The target is an HPt domain-containing protein from Algimonas.

Target sequence: MSERQIDFDHLNKYVGGDVALTREIFGLFVHQTEMWGRGLDPASDDDVWESVTHSLKGSAKAVGAVNLATLCEAAEALVGDKRRMGARDVAVQNIEFAIEQIRTEIQRWEHAQSLKDLRGE

Starting antibody Fv, with VH and VL each numbered sequentially: VH: EVQLVESGGGLVKPGGSLRLSCAASGFTFSDDNMSWVRQTPEKRLEWVATIGYKGNRKYFPDSVQGRFTISRDNAKNSLYLQMNSLRAEDTAVYYCARKGYGLLANVLDSWGQGTTVTVSS VL: DIVMTQTPLSLSVTPGQPASISCKSSQSPVKDSPFSVFNWYLQKPGQSPQLLIYLASYRASGVPDRFSGSGSGTDFTLKISRVEAEDVGVYYCLQNRLRPMTFGGGTKVEIK

Here is the predicted structure of the unmutated complex.
Amino acid sequence: MSERQIDFDHLNKYVGGDVALTREIFGLFVHQTEMWGRGLDPASDDDVWESVTHSLKGSAKAVGAVNLATLCEAAEALVGDKRRMGARDVAVQNIEFAIEQIRTEIQRWEHAQSLKDLRGE
Amino acid sequence: EVQLVESGGGLVKPGGSLRLSCAASGFTFSDDNMSWVRQTPEKRLEWVATIGYKGNRKYFPDSVQGRFTISRDNAKNSLYLQMNSLRAEDTAVYYCARKGYGLLANVLDSWGQGTTVTVSS
Amino acid sequence: DIVMTQTPLSLSVTPGQPASISCKSSQSPVKDSPFSVFNWYLQKPGQSPQLLIYLASYRASGVPDRFSGSGSGTDFTLKISRVEAEDVGVYYCLQNRLRPMTFGGGTKVEIK
Repeated sequence: MSERQIDFDHLNKYVGGDVALTREIFGLFVHQTEMWGRGLDPASDDDVWESVTHSLKGSAKAVGAVNLATLCEAAEALVGDKRRMGARDVAVQNIEFAIEQIRTEIQRWEHAQSLKDLRGE
Repeated sequence: EVQLVESGGGLVKPGGSLRLSCAASGFTFSDDNMSWVRQTPEKRLEWVATIGYKGNRKYFPDSVQGRFTISRDNAKNSLYLQMNSLRAEDTAVYYCARKGYGLLANVLDSWGQGTTVTVSS
Repeated sequence: DIVMTQTPLSLSVTPGQPASISCKSSQSPVKDSPFSVFNWYLQKPGQSPQLLIYLASYRASGVPDRFSGSGSGTDFTLKISRVEAEDVGVYYCLQNRLRPMTFGGGTKVEIK
């Protein structure tokens, strides 16, 4: 369970190694996942469920979180005839766990930047 | 580069109909929710319609509910607004606007140039 | 519907001086959430609106750092630390949390 959840090579295509911009993007990710996560409810109408899971998928792709994006795509399909009791509950648990793993990686990244600042890097 | 180009505006008498089109390019159109926003002669901005990325979710304010219909063709990267039973107060410049995907989800982040609709006797 | 009240209706600003625009909502669009869903737009003469600030305080891509947004609850502010000629136009706020989404009435910014 030490596999990286964030594709830093993907991020560097957009930020070019800019620490301040990277920190801003991570802040946006945390903000967006908190906002959409409150709407991640297995009992939601199909329209709400689709909107929330689609938005979380977009946030995941923006930071190169392939595992989270895959989980959100699978969850997004759980509407209409494919809506089954229990499937959304499992999807929510998996998505919430993946978000927490990404937040832990962001915290580790912040700590690494603090150490570089202390060393004058 | 994101481009949105509206067309179909014109002069119409009260009670008449017009169909507006918006051609999209420079992004994955099928990932994005889309909106129409109008600007009145008094320069007020008013939301007119929103359609979900699959075309299955459609939302309207009370002022146009029942008179306007929104649709999209993701294969043609096109958004449409069908306006029926037009009234003088519908006179405006009509903008096509993208509701972003990713970290800018739910933000009107790109607007077209607008097309003018004039409803006059 | 949430009414967005912008003040002032117009500003005439000497180049290089600061400007401040207020947007107040008739009720908080974010009752139990710290997240702001307020955006700011600039419509330059002869152009369509363009995004300046999203989520109350984040600058859109390409927006100079002389633009800043702040606020929460019902009170939001856009500041321009040093107005330049290219900043003329009409500024609009938008709330996008409660349907229907609603715009402020606009603030016209002019030089002089």

Every verdict on binding is a prediction from a modeled interface, so structures and outcomes alike are computed, not measured.

Q: How does predicted binding shift, if at all, with histidine in place of VH Asp31, glycine in place of VH Tyr53 and leucine in place of VL Tyr58?

A: It shifts sharply downward, and the starting design remains the current lead. In that design, VH Asp31 in CDR-H1 makes a backbone hydrogen bond to target His54. VH Tyr53 in CDR-H2 rests against the same histidine and hydrogen-bonds to target Glu76, while VL Tyr58 in CDR-L2 lies against target Glu24 and Leu28. The candidate cannot be placed reliably on the target. Losing two aromatic rings is a plausible cost, but no single mutation can be blamed.

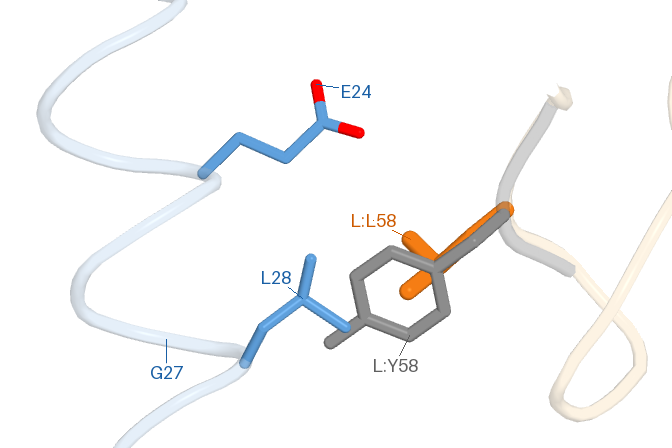
Leucine in place of VL Tyr58, laid onto the earlier pose near target Glu24, Gly27 and Leu28, with the old side chain gray, the new one orange and target residues blue. Here and below, any dashes link polar atoms that lie close in one sampled model; a bond that most other predictions lack is treated as absent in the text.

Q: What's the predicted effect on binding of alanine in place of VH Asp31?

A: Strongly negative, so the current lead stays. The backbone hydrogen bond to target His54 gives way to a model with no dependable binding position. Alanine could make that same backbone bond, so the contact alone doesn't explain the drop. The aspartate's charge or its influence on loop shape may matter.

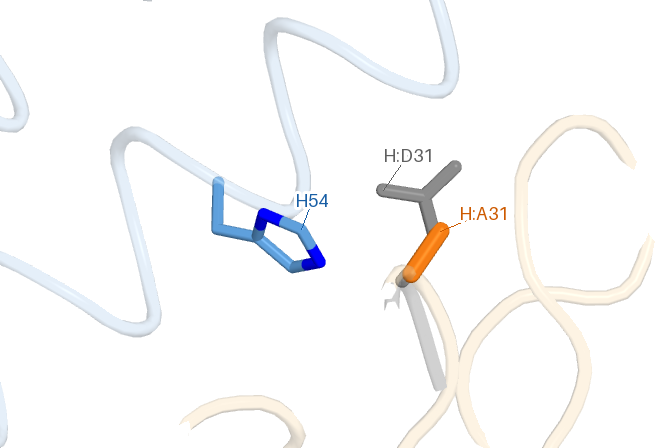
Alanine in place of VH Asp31, beside target His54.

Q: Is it true, as my colleague thinks, that tyrosine in place of VH Arg57 gives poorer predicted binding than the current lead?

A: No, this candidate is predicted to bind more strongly, and it becomes the current lead. The CDR-H2 arginine sits against target Asp47, and the tyrosine does too. New contacts appear elsewhere: VH Tyr53 meets target Glu50, VH Tyr59 hydrogen-bonds to target Asp47, and VH Asn106 settles against target Trp36. Arginine looks like a natural partner for aspartate, but it forms no salt bridge here, and a flat ring may seat the loop better.

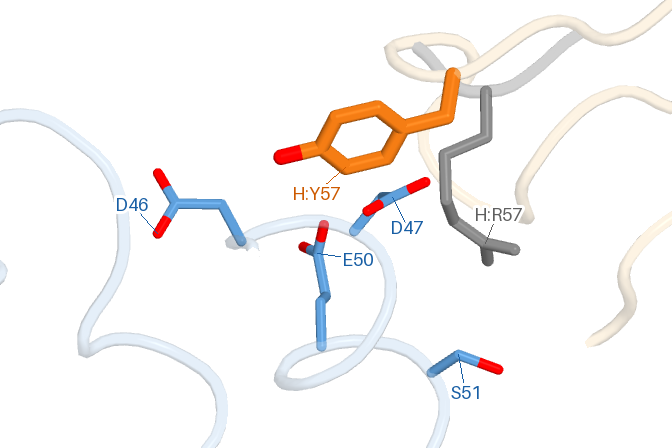
Tyrosine in place of VH Arg57, with target Asp46, Asp47, Glu50 and Ser51.

Q: Would serine in place of VH Asp31, alanine in place of VH Leu104 and phenylalanine in place of VL Tyr58 be worth keeping?

A: No, predicted binding declines with them. The serine retains the backbone hydrogen bond to target His54, and the alanine in CDR-H3 only grazes target Gln32, like the leucine it replaces. The phenylalanine keeps the contact with target Leu28 and adds one with His31. Meanwhile, VH Ala105 loses its contact with target Trp36. That loss or the missing aspartate could contribute, though the mutations' effects can't be separated.

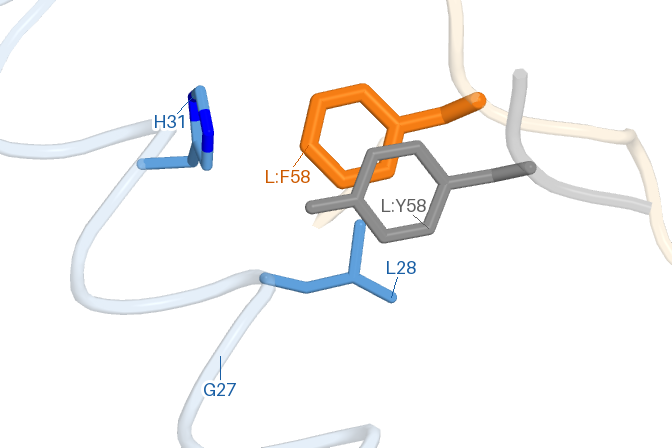
Phenylalanine in place of VL Tyr58, with target Gly27, Leu28 and His31.

Q: Could you tell me how predicted binding shifts with arginine in place of VH Asn56?

A: It shifts upward, and the mutation joins VH Tyr57 in the current lead. The asparagine's hydrogen bond to target Glu50 becomes a salt bridge, and VH Tyr57 now leans on that glutamate too. VH Lys54 gives up both its packing and its salt bridge there, so the glutamate effectively changes partners. Arginine's long reach and broad charged tip may make it the better match.

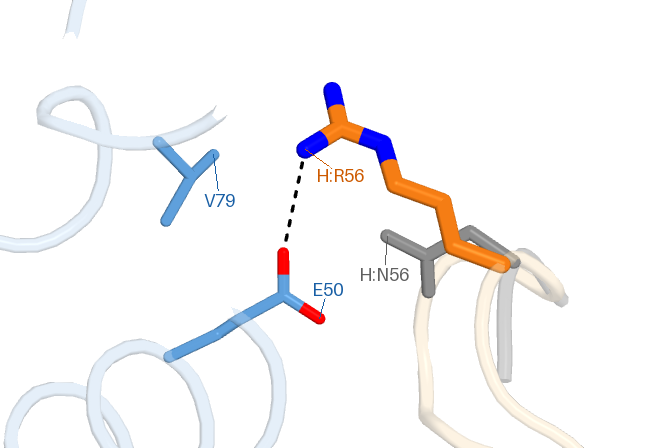
Arginine in place of VH Asn56, with target Glu50 and Val79.

Q: What's the predicted effect of threonine in place of VL Val37?

A: Neutral. Neither residue at this CDR-L1 position keeps a consistent contact with the target, and the two are similar in size and shape. A salt bridge appears between VL Asp32 and target Arg38 but brings no clear benefit, so the current lead is unchanged.

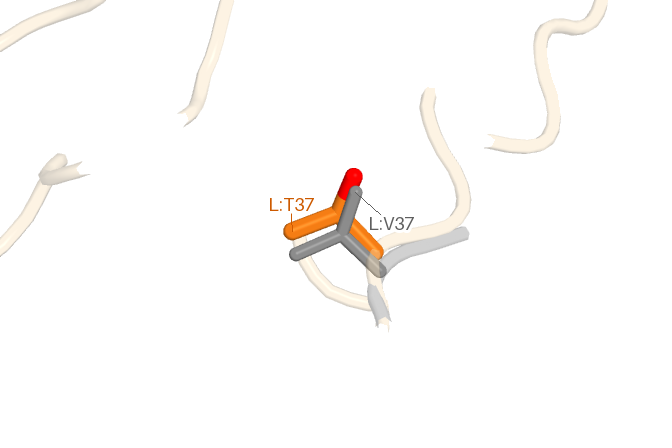
Threonine in place of VL Val37, with no target residue close enough to draw.

Q: My colleague expects poorer binding with tyrosine in place of VH Asp31, glycine in place of VH Leu104 and arginine in place of VL Tyr54. Do the predictions agree?

A: Yes, predicted binding is far weaker, and the candidate is dropped. VH position 31 keeps its backbone bond to target His54, and VH position 104 still only brushes target Gln32. The framework residue VL Tyr54 rests on target Leu28, which the arginine scarcely reaches. VH Lys54 regains its salt bridge with target Glu50, without rescuing the result. A charged group probably suits the target's leucine poorly, and glycine may loosen CDR-H3, but neither is tested alone.

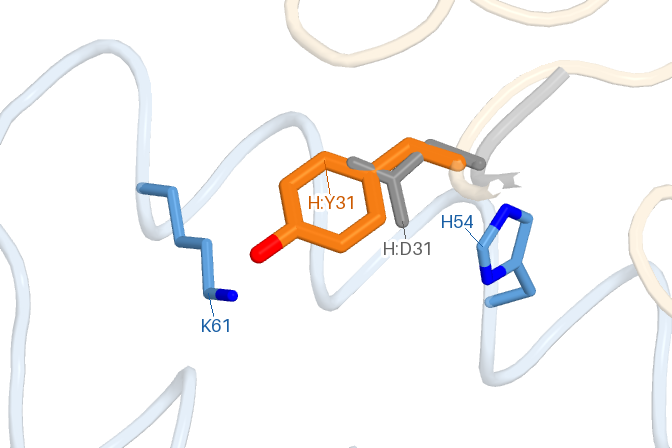
Tyrosine in place of VH Asp31, with target His54 and Lys61.

Q: If arginine in place of VL Leu55 were adopted, would it be worth keeping?

A: No, predicted binding declines steeply. This CDR-L2 leucine fits against target His31, whereas arginine only skims target His31 and Gln32. VH Gly102 gains a backbone hydrogen bond to target Gln32, but VH Ala105 loses contact with target Ser55. The likely lesson is that this spot prefers compact, nonpolar packing to a long, charged side chain.

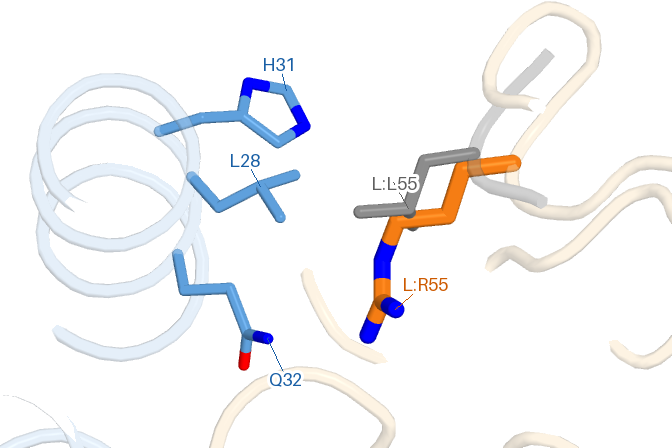
Arginine in place of VL Leu55, with target Leu28, His31 and Gln32.

Q: How does predicted binding shift, if at all, with asparagine in place of VL Asp32?

A: It doesn't shift appreciably, and the current lead stands. The CDR-L1 aspartate has no stable target contact in that design, while the asparagine lies against target Arg38. As with the earlier salt bridge, reaching this arginine seems to add little.

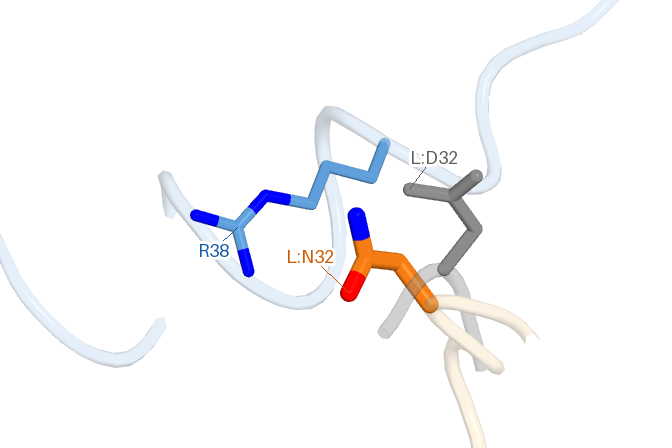
Asparagine in place of VL Asp32, beside target Arg38.

Q: What's the predicted effect of serine in place of VH Leu103, arginine in place of VH Ala105 and isoleucine in place of VL Pro34?

A: Strongly negative, so none is kept. In the current lead, VH Leu103 in CDR-H3 nestles among target Ile25, Leu28, Phe29, Ser59 and Ala62, with a backbone hydrogen bond to Gln32. VH Ala105 touches target Trp36 and Ser55, and VL Pro34 in CDR-L1 meets target Gly39 and Val52. The candidate has no trustworthy pose, so its contacts are unknown. Serine would probably underfill a largely hydrophobic pocket, and arginine may crowd the alanine's space, but any of the three could contribute.

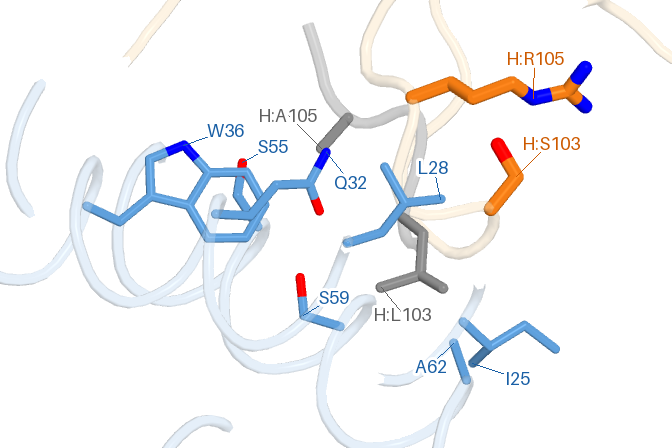
Serine in place of VH Leu103 and arginine in place of VH Ala105, with target Ile25, Leu28, Gln32, Trp36, Ser55, Ser59 and Ala62.

Q: My colleague expects poorer binding with threonine in place of VH Lys58, glycine in place of VL Phe35 and threonine in place of VL Val37. Do the predictions agree?

A: No, predicted binding is far stronger, and all three mutations enter the current lead. VH position 58 in CDR-H2 and VL position 37 have no lasting target contact before or after. VL Phe35 in CDR-L1 presses against target Trp36 and Ser51, while the glycine only grazes Trp36. The contacts therefore don't explain the gain. Removing a bulky ring might relieve crowding, but the credit belongs to the set, of which only VL Thr37 has been tried alone, with little effect.

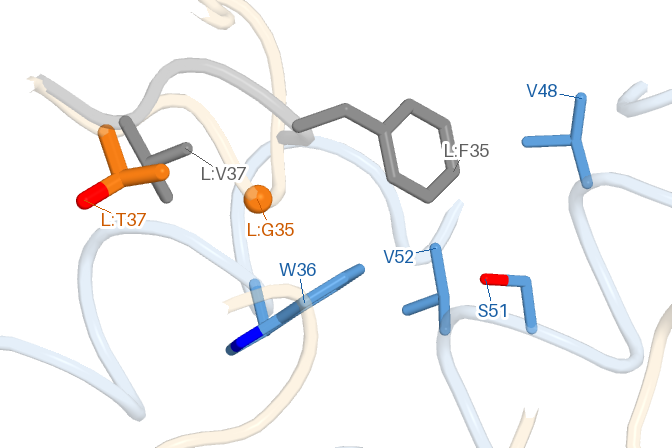
Glycine in place of VL Phe35 and threonine in place of VL Val37, with target Trp36, Val48, Ser51 and Val52.

Q: Would lysine in place of VL Pro34 be worth keeping for binding purposes?

A: No, predicted binding declines with it. The proline now sits against target Trp36, Arg38 and Gly39, and lysine trades all that for a backbone hydrogen bond to target His31. VH Tyr59 gains packing against target Asp47, as does VH Leu103 against target Ile25, but these don't make up the difference. Proline's rigid ring may both shape the loop and fit the target's helix.

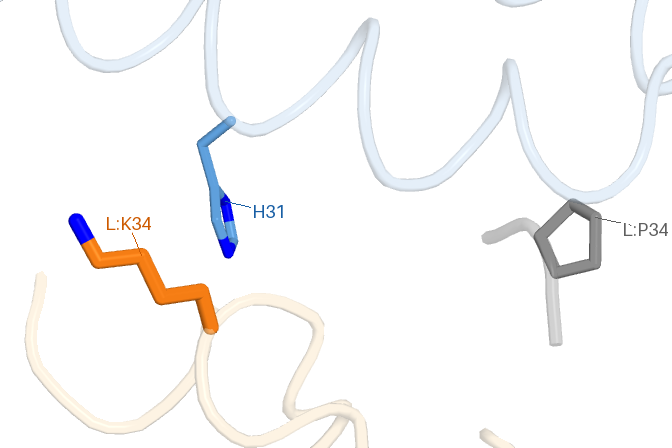
Lysine in place of VL Pro34 near target His31, with the old binder laid onto the new pose.

Q: Could you tell me how predicted binding shifts with serine in place of VH Gly52?

A: It hardly shifts, so the glycine stays. This CDR-H2 position goes from no regular target contact to a faint touch on target Glu50. There seems to be room for a small side chain, but little for it to do.

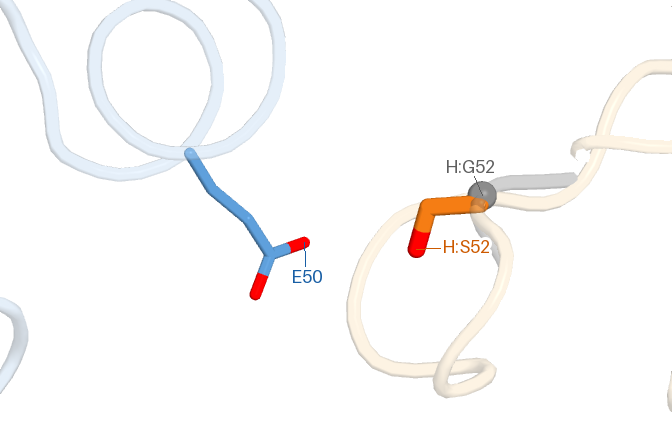
Serine in place of VH Gly52, beside target Glu50.

Q: What's the predicted effect of tyrosine in place of VL Arg59?

A: Neutral. Neither side chain at this CDR-L2 position steadily engages the target, which probably explains why swapping a charge for a ring matters so little. The mutation is not carried forward.

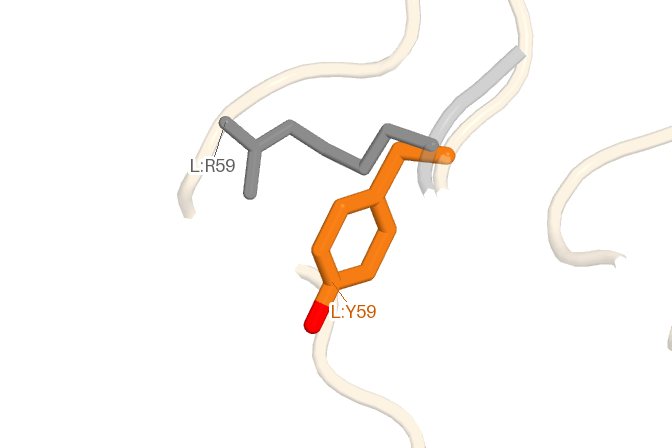
Tyrosine in place of VL Arg59, with no target residue close enough to draw.

The best design overall carries VH Arg56, Tyr57 and Thr58 with VL Gly35 and Thr37, and it is predicted to bind far better than the starting antibody.

Final sequence: VH: EVQLVESGGGLVKPGGSLRLSCAASGFTFSDDNMSWVRQTPEKRLEWVATIGYKGRYTYFPDSVQGRFTISRDNAKNSLYLQMNSLRAEDTAVYYCARKGYGLLANVLDSWGQGTTVTVSS VL: DIVMTQTPLSLSVTPGQPASISCKSSQSPVKDSPGSTFNWYLQKPGQSPQLLIYLASYRASGVPDRFSGSGSGTDFTLKISRVEAEDVGVYYCLQNRLRPMTFGGGTKVEIK

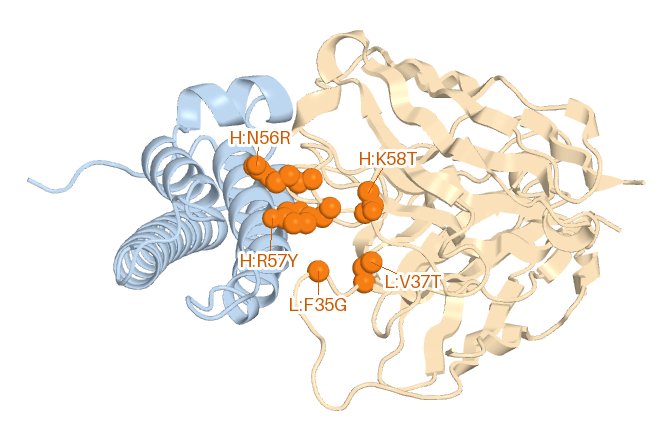
The final complex, with the target pale blue, the binder pale orange and side chains that differ from the start shown as orange spheres.

So what does this target want from a binder? In the confidently modeled final interface, the predictions favor nonpolar packing against its helices. VH Leu103 supplies a hydrophobic anchor among target Leu28, Phe29, Ser59 and Ala62. Small VH Ala105, its neighbor Asn106 and rigid VL Pro34 gather around target Trp36. VL Tyr54 and Tyr58 cover target Leu28, and VL Leu55 meets target His31.

Along the target's acidic stretch, the predictions favor aromatic rings and a well-placed positive charge. VH Arg56 pairs with target Glu50, VH Tyr57 lies across target Asp46, Asp47 and Glu50, and VH Tyr59 hydrogen-bonds to target Asp47. VH Tyr53 and Tyr101 both rest on target His54, with the former also bonding to target Glu76.

The predictions also favor keeping VH Asp31, since every candidate that replaces it fares worse, and taking VL Gly35, VL Thr37 and VH Thr58 together. They argue against long, positively charged side chains at VL positions 34 and 55 and, less directly, against stripping away the hydrophobic anchor or the interface's aromatic rings.